Client: A leucine protrudes from a loop on my target, a bacterial acetyltransferase, between helices rich in acidic residues. How does my nanobody meet it?

The target sequence is MGEIERQLAERVRAACVQAALDAYEDAGLSGLCAEGRWEYTIGVLRRLDLEPLLAACAPEESGPEGRRPEGG

The starting nanobody is QVQLQESGGGLVQPGGSLRLSCAASGRTISNSLASWFRQAPGKEREFVAVASSGNGFRFYADSVQGRFTVSRDDAKNTVYLQMNSLKPEDTAVYYCAIYYVGRSRDRELYWGQGTQVTVSS

Modelled complex:
């Protein structure tokens, strides 16, 4: 698995966690019990917009060569 | 400033129906969670139902599930609660609440003044 794919995966995980925490809090402030907060939070995650995350992690393909690992 | 005005309360016999309305002014109710709460004399306010923007999420307290339906018409900036098969224990002042979601600076909760619902034989 490449380094860029790994970085994107970590950004997606972080975004999901933050969206879930925010949604759970919002639902609680709206009066929902734990079951309702869970259902609301899952709905928010299902609609999470991933395009900003993809754009932020996209590598620039302007140079002739990227970083090469040095073997021992 | 957002103002919420409930209407549609009244006296009704057990088994009857009422439809409550909550008209919002000052701000569109888009990007919000619209909730109904109720408070009977001497009791704490309790959650009844919530509807998210659009036709997505709806959730009900166990005590009203299957009898009450929450809905919203964002074009009219209004939230509704259809109450069917009413029981004496539904007697309470019903409050509309709008919680705006978003970034933390945009998070605001607003309450209406309430409308009385009395279910009595």
């Amino acid at each position: 698995m490449g380094e860029i794919e790994r970085q994107l995966a970590e950004r997606v995980r972080a975004a999901c966690v933050q969206a879930a925490l925010d949604a759970y809090e919002d639902a609680g402030l709206s009066g929902l019990c734990a079951e309702g907060r869970w259902e609301y939070t899952i709905g928010v995650l299902r609609r999470l917009d991933l395009e900003p995350l993809l754009a932020a992690c996209a590598p620039e393909e302007s140079g002739p060569e990227g970083r090469r690992p040095e073997g021992g | 400033q957002v103002q919420l005005q409930e209407s549609g309360g009244g006296l009704v016999q057990p088994g009857g129906s009422l439809r409550l309305s909550c008209a919002a002014s000052g701000r569109t109710i888009s990007n919000s969670l619209a909730s109904w709460f109720r408070q009977a004399p001497g009791k704490e306010r309790e959650f009844v139902a919530v509807a998210s923007s659009g036709n997505g999420f709806r959730f009900y307290a166990d005590s009203v599930q299957g009898r009450f339906t929450v809905s919203r018409d964002d074009a009219k900036n209004t939230v509704y609660l259809q109450m069917n098969s009413l029981k004496p224990e539904d007697t309470a002042v019903y409050y509309c609440a709008i919680y705006y979601v978003g970034r933390s600076r945009d998070r605001e909760l607003y309450w209406g003044q309430g409308t009385q619902v009395t279910v009595s034989s």

Consultant: All structures and outcomes here are computational predictions, and none comes from an assay. Numbering runs sequentially along each chain, without an antibody scheme. That leucine, target Leu32, lies against binder Phe47, Val50, Phe57 and Phe59. Nearby, the binder's CDR3 loop faces target Asp22, Glu25 and Asp26.

Client: Take Leu33Trp + Phe57Thr. Binder Leu33 in CDR1 packs against target Asp26, Ser30 and Tyr40, and Phe57 in CDR2 against Leu32, Glu39 and Tyr40. Does this candidate gain or lose affinity?

Consultant: It is predicted to lose a great deal, and no reliable pose emerges. Tryptophan may crowd the helix while threonine uncovers target Leu32, but their effects cannot be separated.

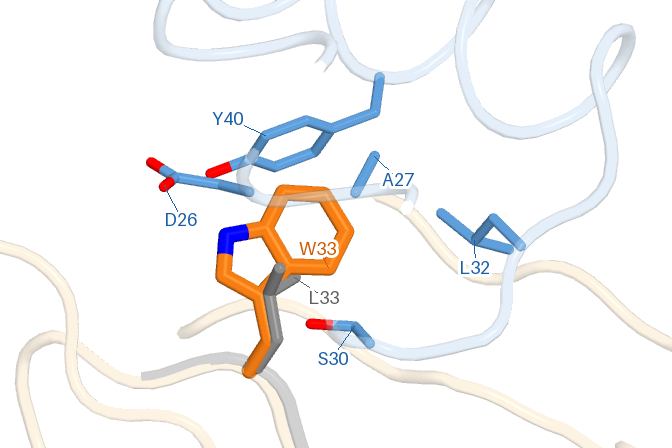
Leu33Trp near target Asp26, Ser30 and Tyr40, with the old side chain gray, the new one orange and target residues blue. These views use one predicted model apiece and draw its polar contacts as dashes; the description keeps to bonds found in a majority of the models.

Client: In CDR3, Tyr99 hydrogen-bonds to target Asp26 and packs on it and Leu29, while Arg107 forms salt bridges with Asp22, Glu25 and Asp26. Does Tyr99Gly + Arg107Leu improve or spoil binding?

Consultant: It is expected to spoil it badly. The complex cannot be placed with confidence, plausibly because packing and charge pairing disappear together.

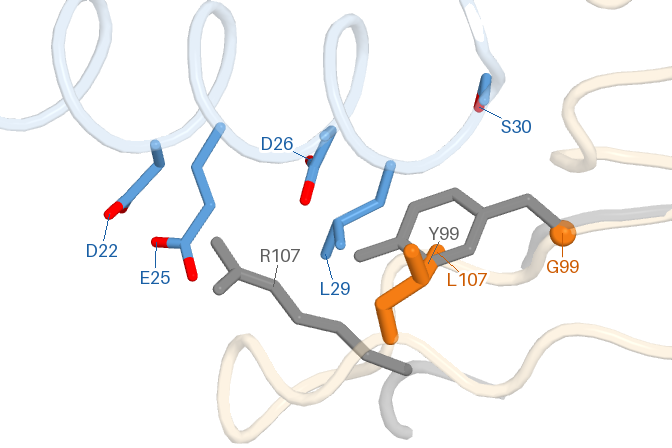
Tyr99Gly + Arg107Leu beside target Asp22, Glu25, Asp26 and Leu29.

Client: Gly54 in CDR2 has no steady contact, and Val101 in CDR3 rests on target Asp26. Is Gly54Asp + Val101Thr enhancing, neutral or detrimental?

Consultant: Neutral for predicted affinity, so the parent sequence stays. The aspartate only grazes target Arg47. Threonine, shaped much like valine, keeps the Asp26 contact.

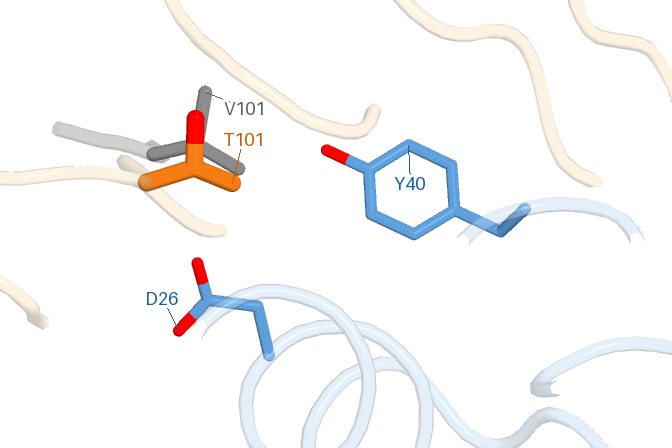
Val101Thr with target Asp26 and Tyr40.

Client: What do you anticipate from Tyr99Val, replacing the ring that meets target Asp26 and Leu29?

Consultant: A large improvement in predicted binding, and this becomes the parent sequence. Valine packs against target Leu29 and Ser30. The tyrosine's hydrogen bond goes, but the backbone of binder Gly102 now bonds to Asp26. A compact hydrophobic side chain probably lets CDR3 settle better against the helix.

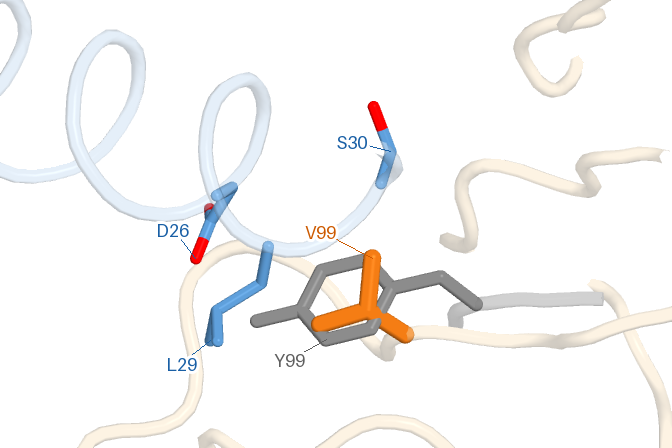
Tyr99Val among target Asp26, Leu29 and Ser30.

Client: Does Leu33His + Phe59Ser gain or lose affinity? Leu33 touches target Asp26, Ser30 and Tyr40, and Phe59 in CDR2 spans Leu32, Cys33, Glu35, Gly36 and Glu39.

Consultant: It loses heavily in the prediction, with no dependable pose. Both changes replace hydrophobic packing groups with polar ones, and serine is probably too small to cover the ring's footprint.

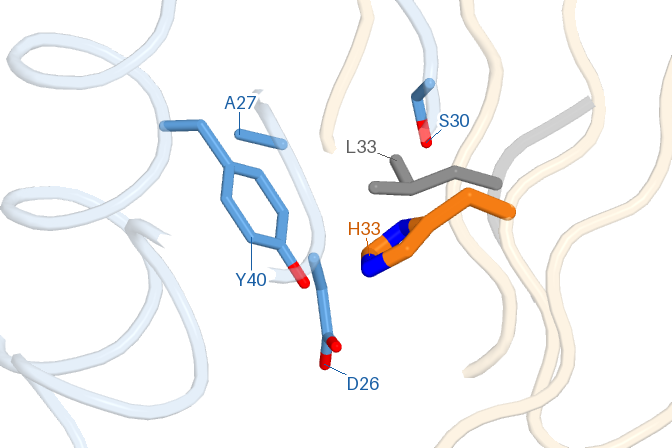
Leu33His with target Asp26, Ser30 and Tyr40.

Client: Tyr100 in CDR3 only brushes target Asp26. Does Tyr100Trp improve or spoil binding?

Consultant: It seems to do neither in the model, and is not kept. Tryptophan makes the same glancing contact, so the larger ring apparently finds nothing more to pack against.

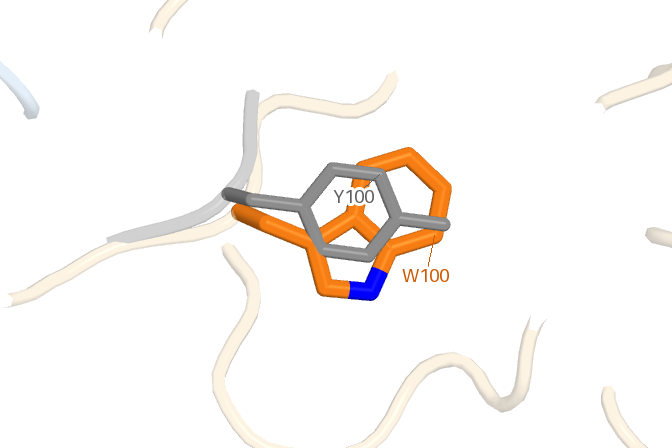
Tyr100Trp, with no target residue close enough to be drawn.

Client: How do you classify Val99Arg + Val101Pro? Val99 packs on target Leu29 and Ser30, and Val101 on Asp26.

Consultant: Strongly detrimental to computed affinity. Arginine forms a salt bridge with target Asp26 and still meets Leu29, but leaves Ser30. Proline only skims Asp26 and Tyr40. The new charge pair may not repay poorer packing or a constrained loop.

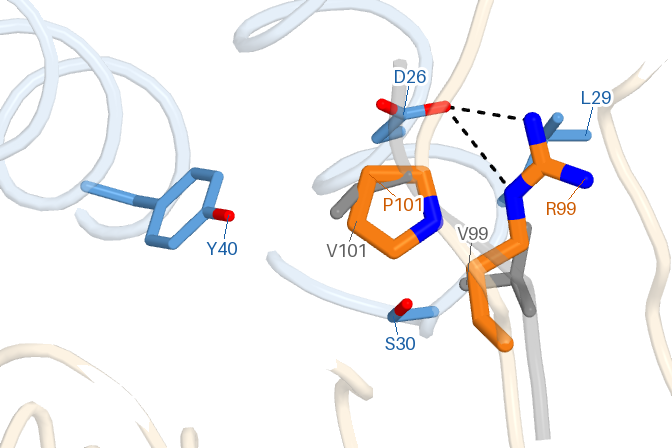
Val99Arg + Val101Pro near target Asp26, Leu29, Ser30 and Tyr40.

Client: What do you expect from Phe59Lys + Val99Ile? The ring covers target Leu32 and several residues through Glu39, and the valine meets Leu29 and Ser30.

Consultant: A decline in predicted binding. Lysine keeps target Leu32 and pairs with Glu39, but gives up Cys33, Glu35 and Gly36. Isoleucine adds packing on Asp26, and binder Ser35 packs on target Ser30, yet binder Gly102 loses its hydrogen bond. Either the reduced coverage or the missing bond could be responsible.

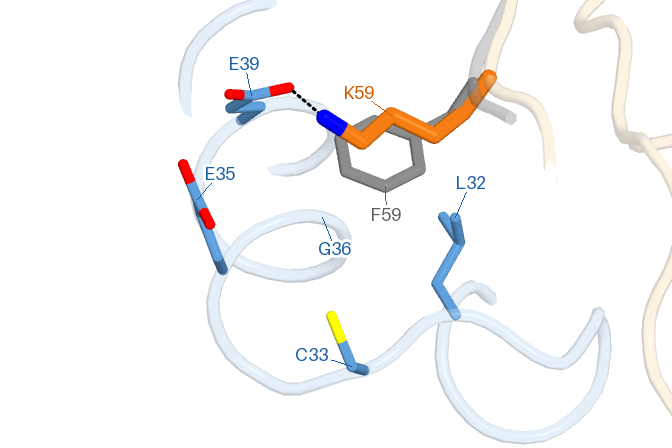
Phe59Lys beside target Leu32, Cys33, Glu35, Gly36 and Glu39.

Client: Ser35 in CDR1 hydrogen-bonds to the backbone of target Ser30. Does Ser35Asn gain or lose affinity?

Consultant: It loses much of its predicted affinity. Asparagine still bonds to target Ser30 and packs against it, but binder Leu33 and Val99 lose Ser30, and framework Phe37 loses target Gly31. The longer side chain appears to prop the surfaces apart, so keeping a hydrogen bond is not enough.

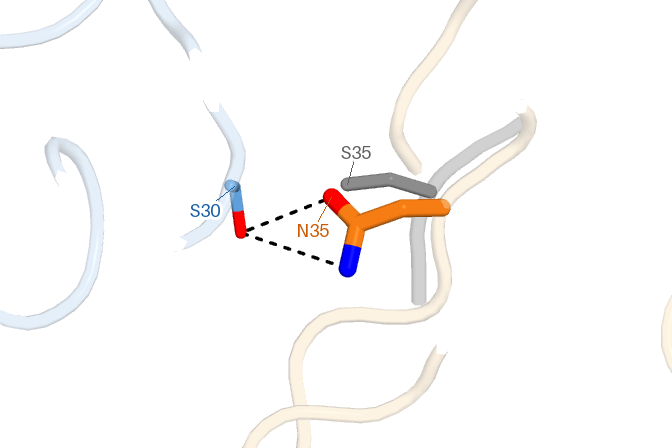
Ser35Asn with target Ser30.

Client: Does Val99Glu + Tyr100Arg improve or spoil binding? Val99 sits against target Leu29 and Ser30, while Tyr100 hardly reaches Asp26.

Consultant: It tends to spoil it in the prediction, and the nanobody adopts a different pose. Glutamate just brushes target Pro52 and Leu53, and arginine has no steady partner. In the original pose, a negative charge beside Leu29 and Asp26 would plausibly be unfavorable.

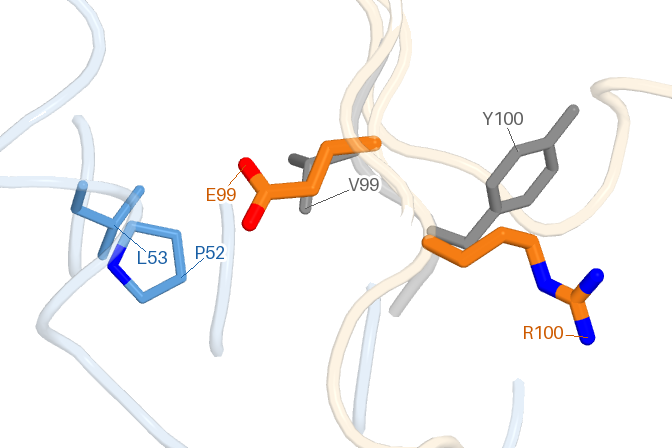
Val99Glu + Tyr100Arg with target Pro52 and Leu53.

Client: Ser52 in CDR2 grazes target Tyr40, and Leu109 in CDR3 packs on Leu29. Is Ser52Ala + Leu109Pro enhancing, neutral or detrimental?

Consultant: Enhancing for modelled affinity, and both changes enter the parent sequence. Alanine packs on target Tyr40, while proline keeps only a light touch on Leu29. A methyl group may suit the aromatic ring, and proline may steady CDR3, but neither can be credited individually.

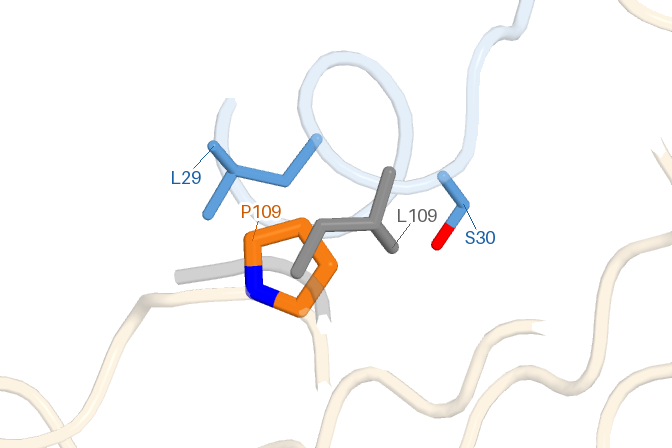
Leu109Pro near target Leu29 and Ser30.

Client: What do you anticipate from Val101Thr alone, where valine rests on target Asp26?

Consultant: Essentially no change in predicted binding, so valine stays. Threonine packs on Asp26 as well, suggesting that the shared branched shape matters more than the hydroxyl.

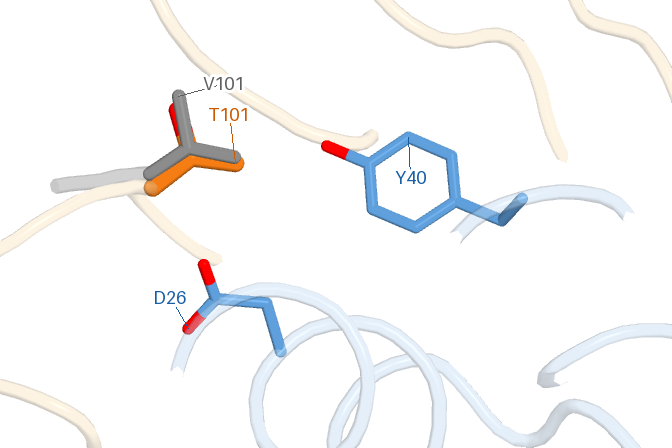
Val101Thr beside target Asp26 and Tyr40.

Client: Val50 in CDR2 packs on target Leu32. Does Val50Tyr gain or lose affinity?

Consultant: It is computed to lose a great deal, leaving no trustworthy pose. Valine helps line the pocket for target Leu32, and a tyrosine ring probably fills space that the leucine needs.

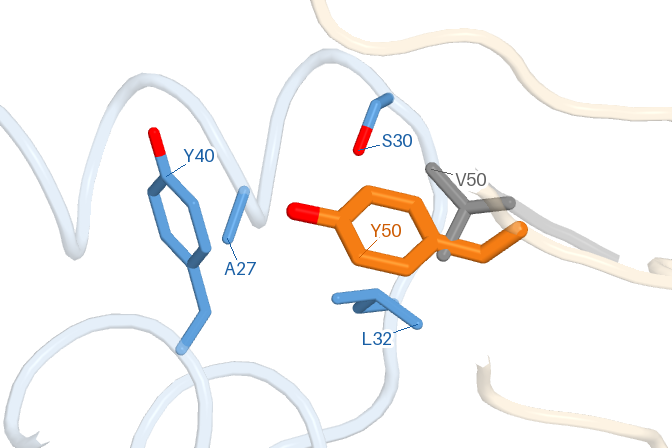
Val50Tyr among target Ala27, Ser30, Leu32 and Tyr40.

Client: Asn55 in CDR2 packs on target Arg47, and Arg103 in CDR3 has no steady contact. Does Asn55Ser + Arg103Leu improve or spoil binding?

Consultant: It is predicted to improve it, and both changes join the parent sequence. Serine still meets target Arg47, and leucine has no stable partner. Binder Arg105, however, gains salt bridges with target Asp22 and Glu25. Meanwhile binder Arg107 loses its Asp26 bridge and Glu25 packing, and Ala52 leaves target Tyr40. The benefit may be indirect, through a rearranged CDR3.

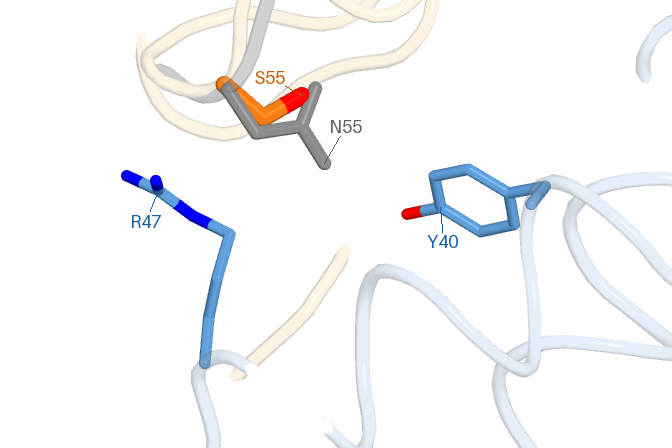
Asn55Ser with target Tyr40 and Arg47.

Client: Pro109 lightly touches target Leu29. How do you classify Pro109Phe?

Consultant: Strongly detrimental to predicted affinity. The ring makes no more than a grazing contact with Leu29. Binder Arg107 regains bridges to target Asp22 and Asp26, while Arg105 loses its Glu25 bridge and its packing on Asp22 and Asp26. Position 109 may influence loop shape, though these exchanges do not fully explain so large a loss.

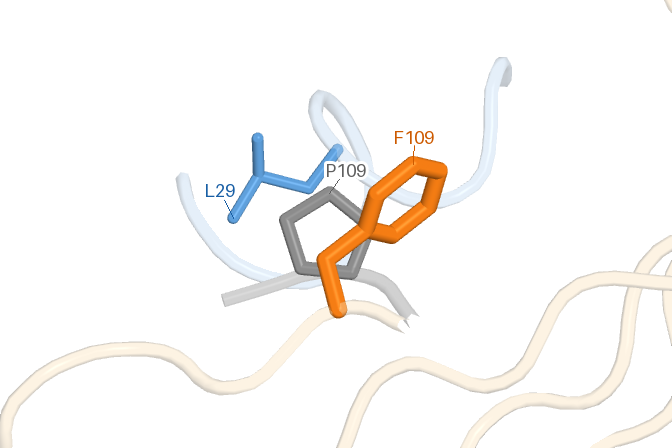
Pro109Phe beside target Leu29.

Client: What do you expect from Leu33Val + Phe59Arg? Leu33 meets target Asp26, Ser30 and Tyr40, and Phe59 covers Leu32, Cys33, Glu35, Gly36 and Glu39.

Consultant: A steep decline in predicted binding, with no convincing pose. Valine may be too short, and arginine may replace the flat ring poorly despite the nearby glutamates.

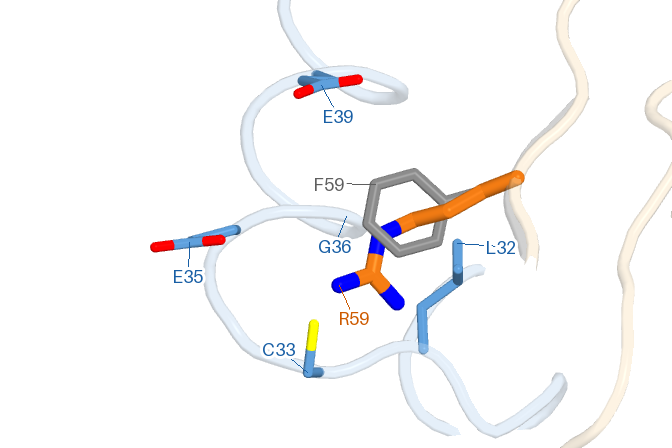
Phe59Arg near target Leu32, Cys33, Glu35, Gly36 and Glu39.

Client: Which design comes out best overall?

Consultant: The one carrying Ser52Ala + Asn55Ser + Tyr99Val + Arg103Leu + Leu109Pro. Its predicted binding is far better than that of the starting nanobody, and its interface is modelled with confidence.

Its sequence is QVQLQESGGGLVQPGGSLRLSCAASGRTISNSLASWFRQAPGKEREFVAVAASGSGFRFYADSVQGRFTVSRDDAKNTVYLQMNSLKPEDTAVYYCAIVYVGLSRDREPYWGQGTQVTVSS

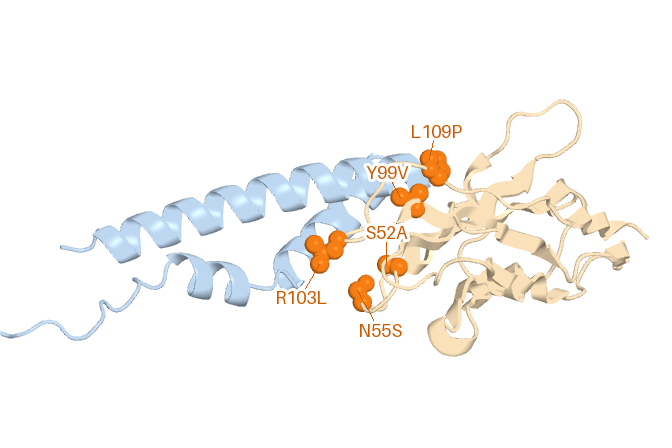
The final complex, with the target pale blue, the binder pale orange and side chains that differ from the start as orange spheres.

Client: What does this target want from a binder?

Consultant: The predictions favor a hydrophobic pocket for target Gly31 and Leu32, built from binder Phe37, Phe47, Val50, Phe57 and Phe59, with Leu33 alongside on target Ser30 and Tyr40. Every candidate altering binder Leu33, Phe57 or Phe59 fares worse, although each carries a second change.

Against target Leu29 and Ser30, they favor small side chains: serine at binder position 35 for the backbone hydrogen bond, and valine at 99 for packing. Target Asp22, Glu25 and Asp26 suit arginines at binder positions 105 and 107, with proline preferred to phenylalanine at 109. Binder position 100 tolerates tyrosine or tryptophan, and 101 valine or threonine.

The predictions argue against extra bulk at binder positions 35 and 50, and against trading hydrophobic packing at 59 or 99 for a charge, even where a salt bridge forms.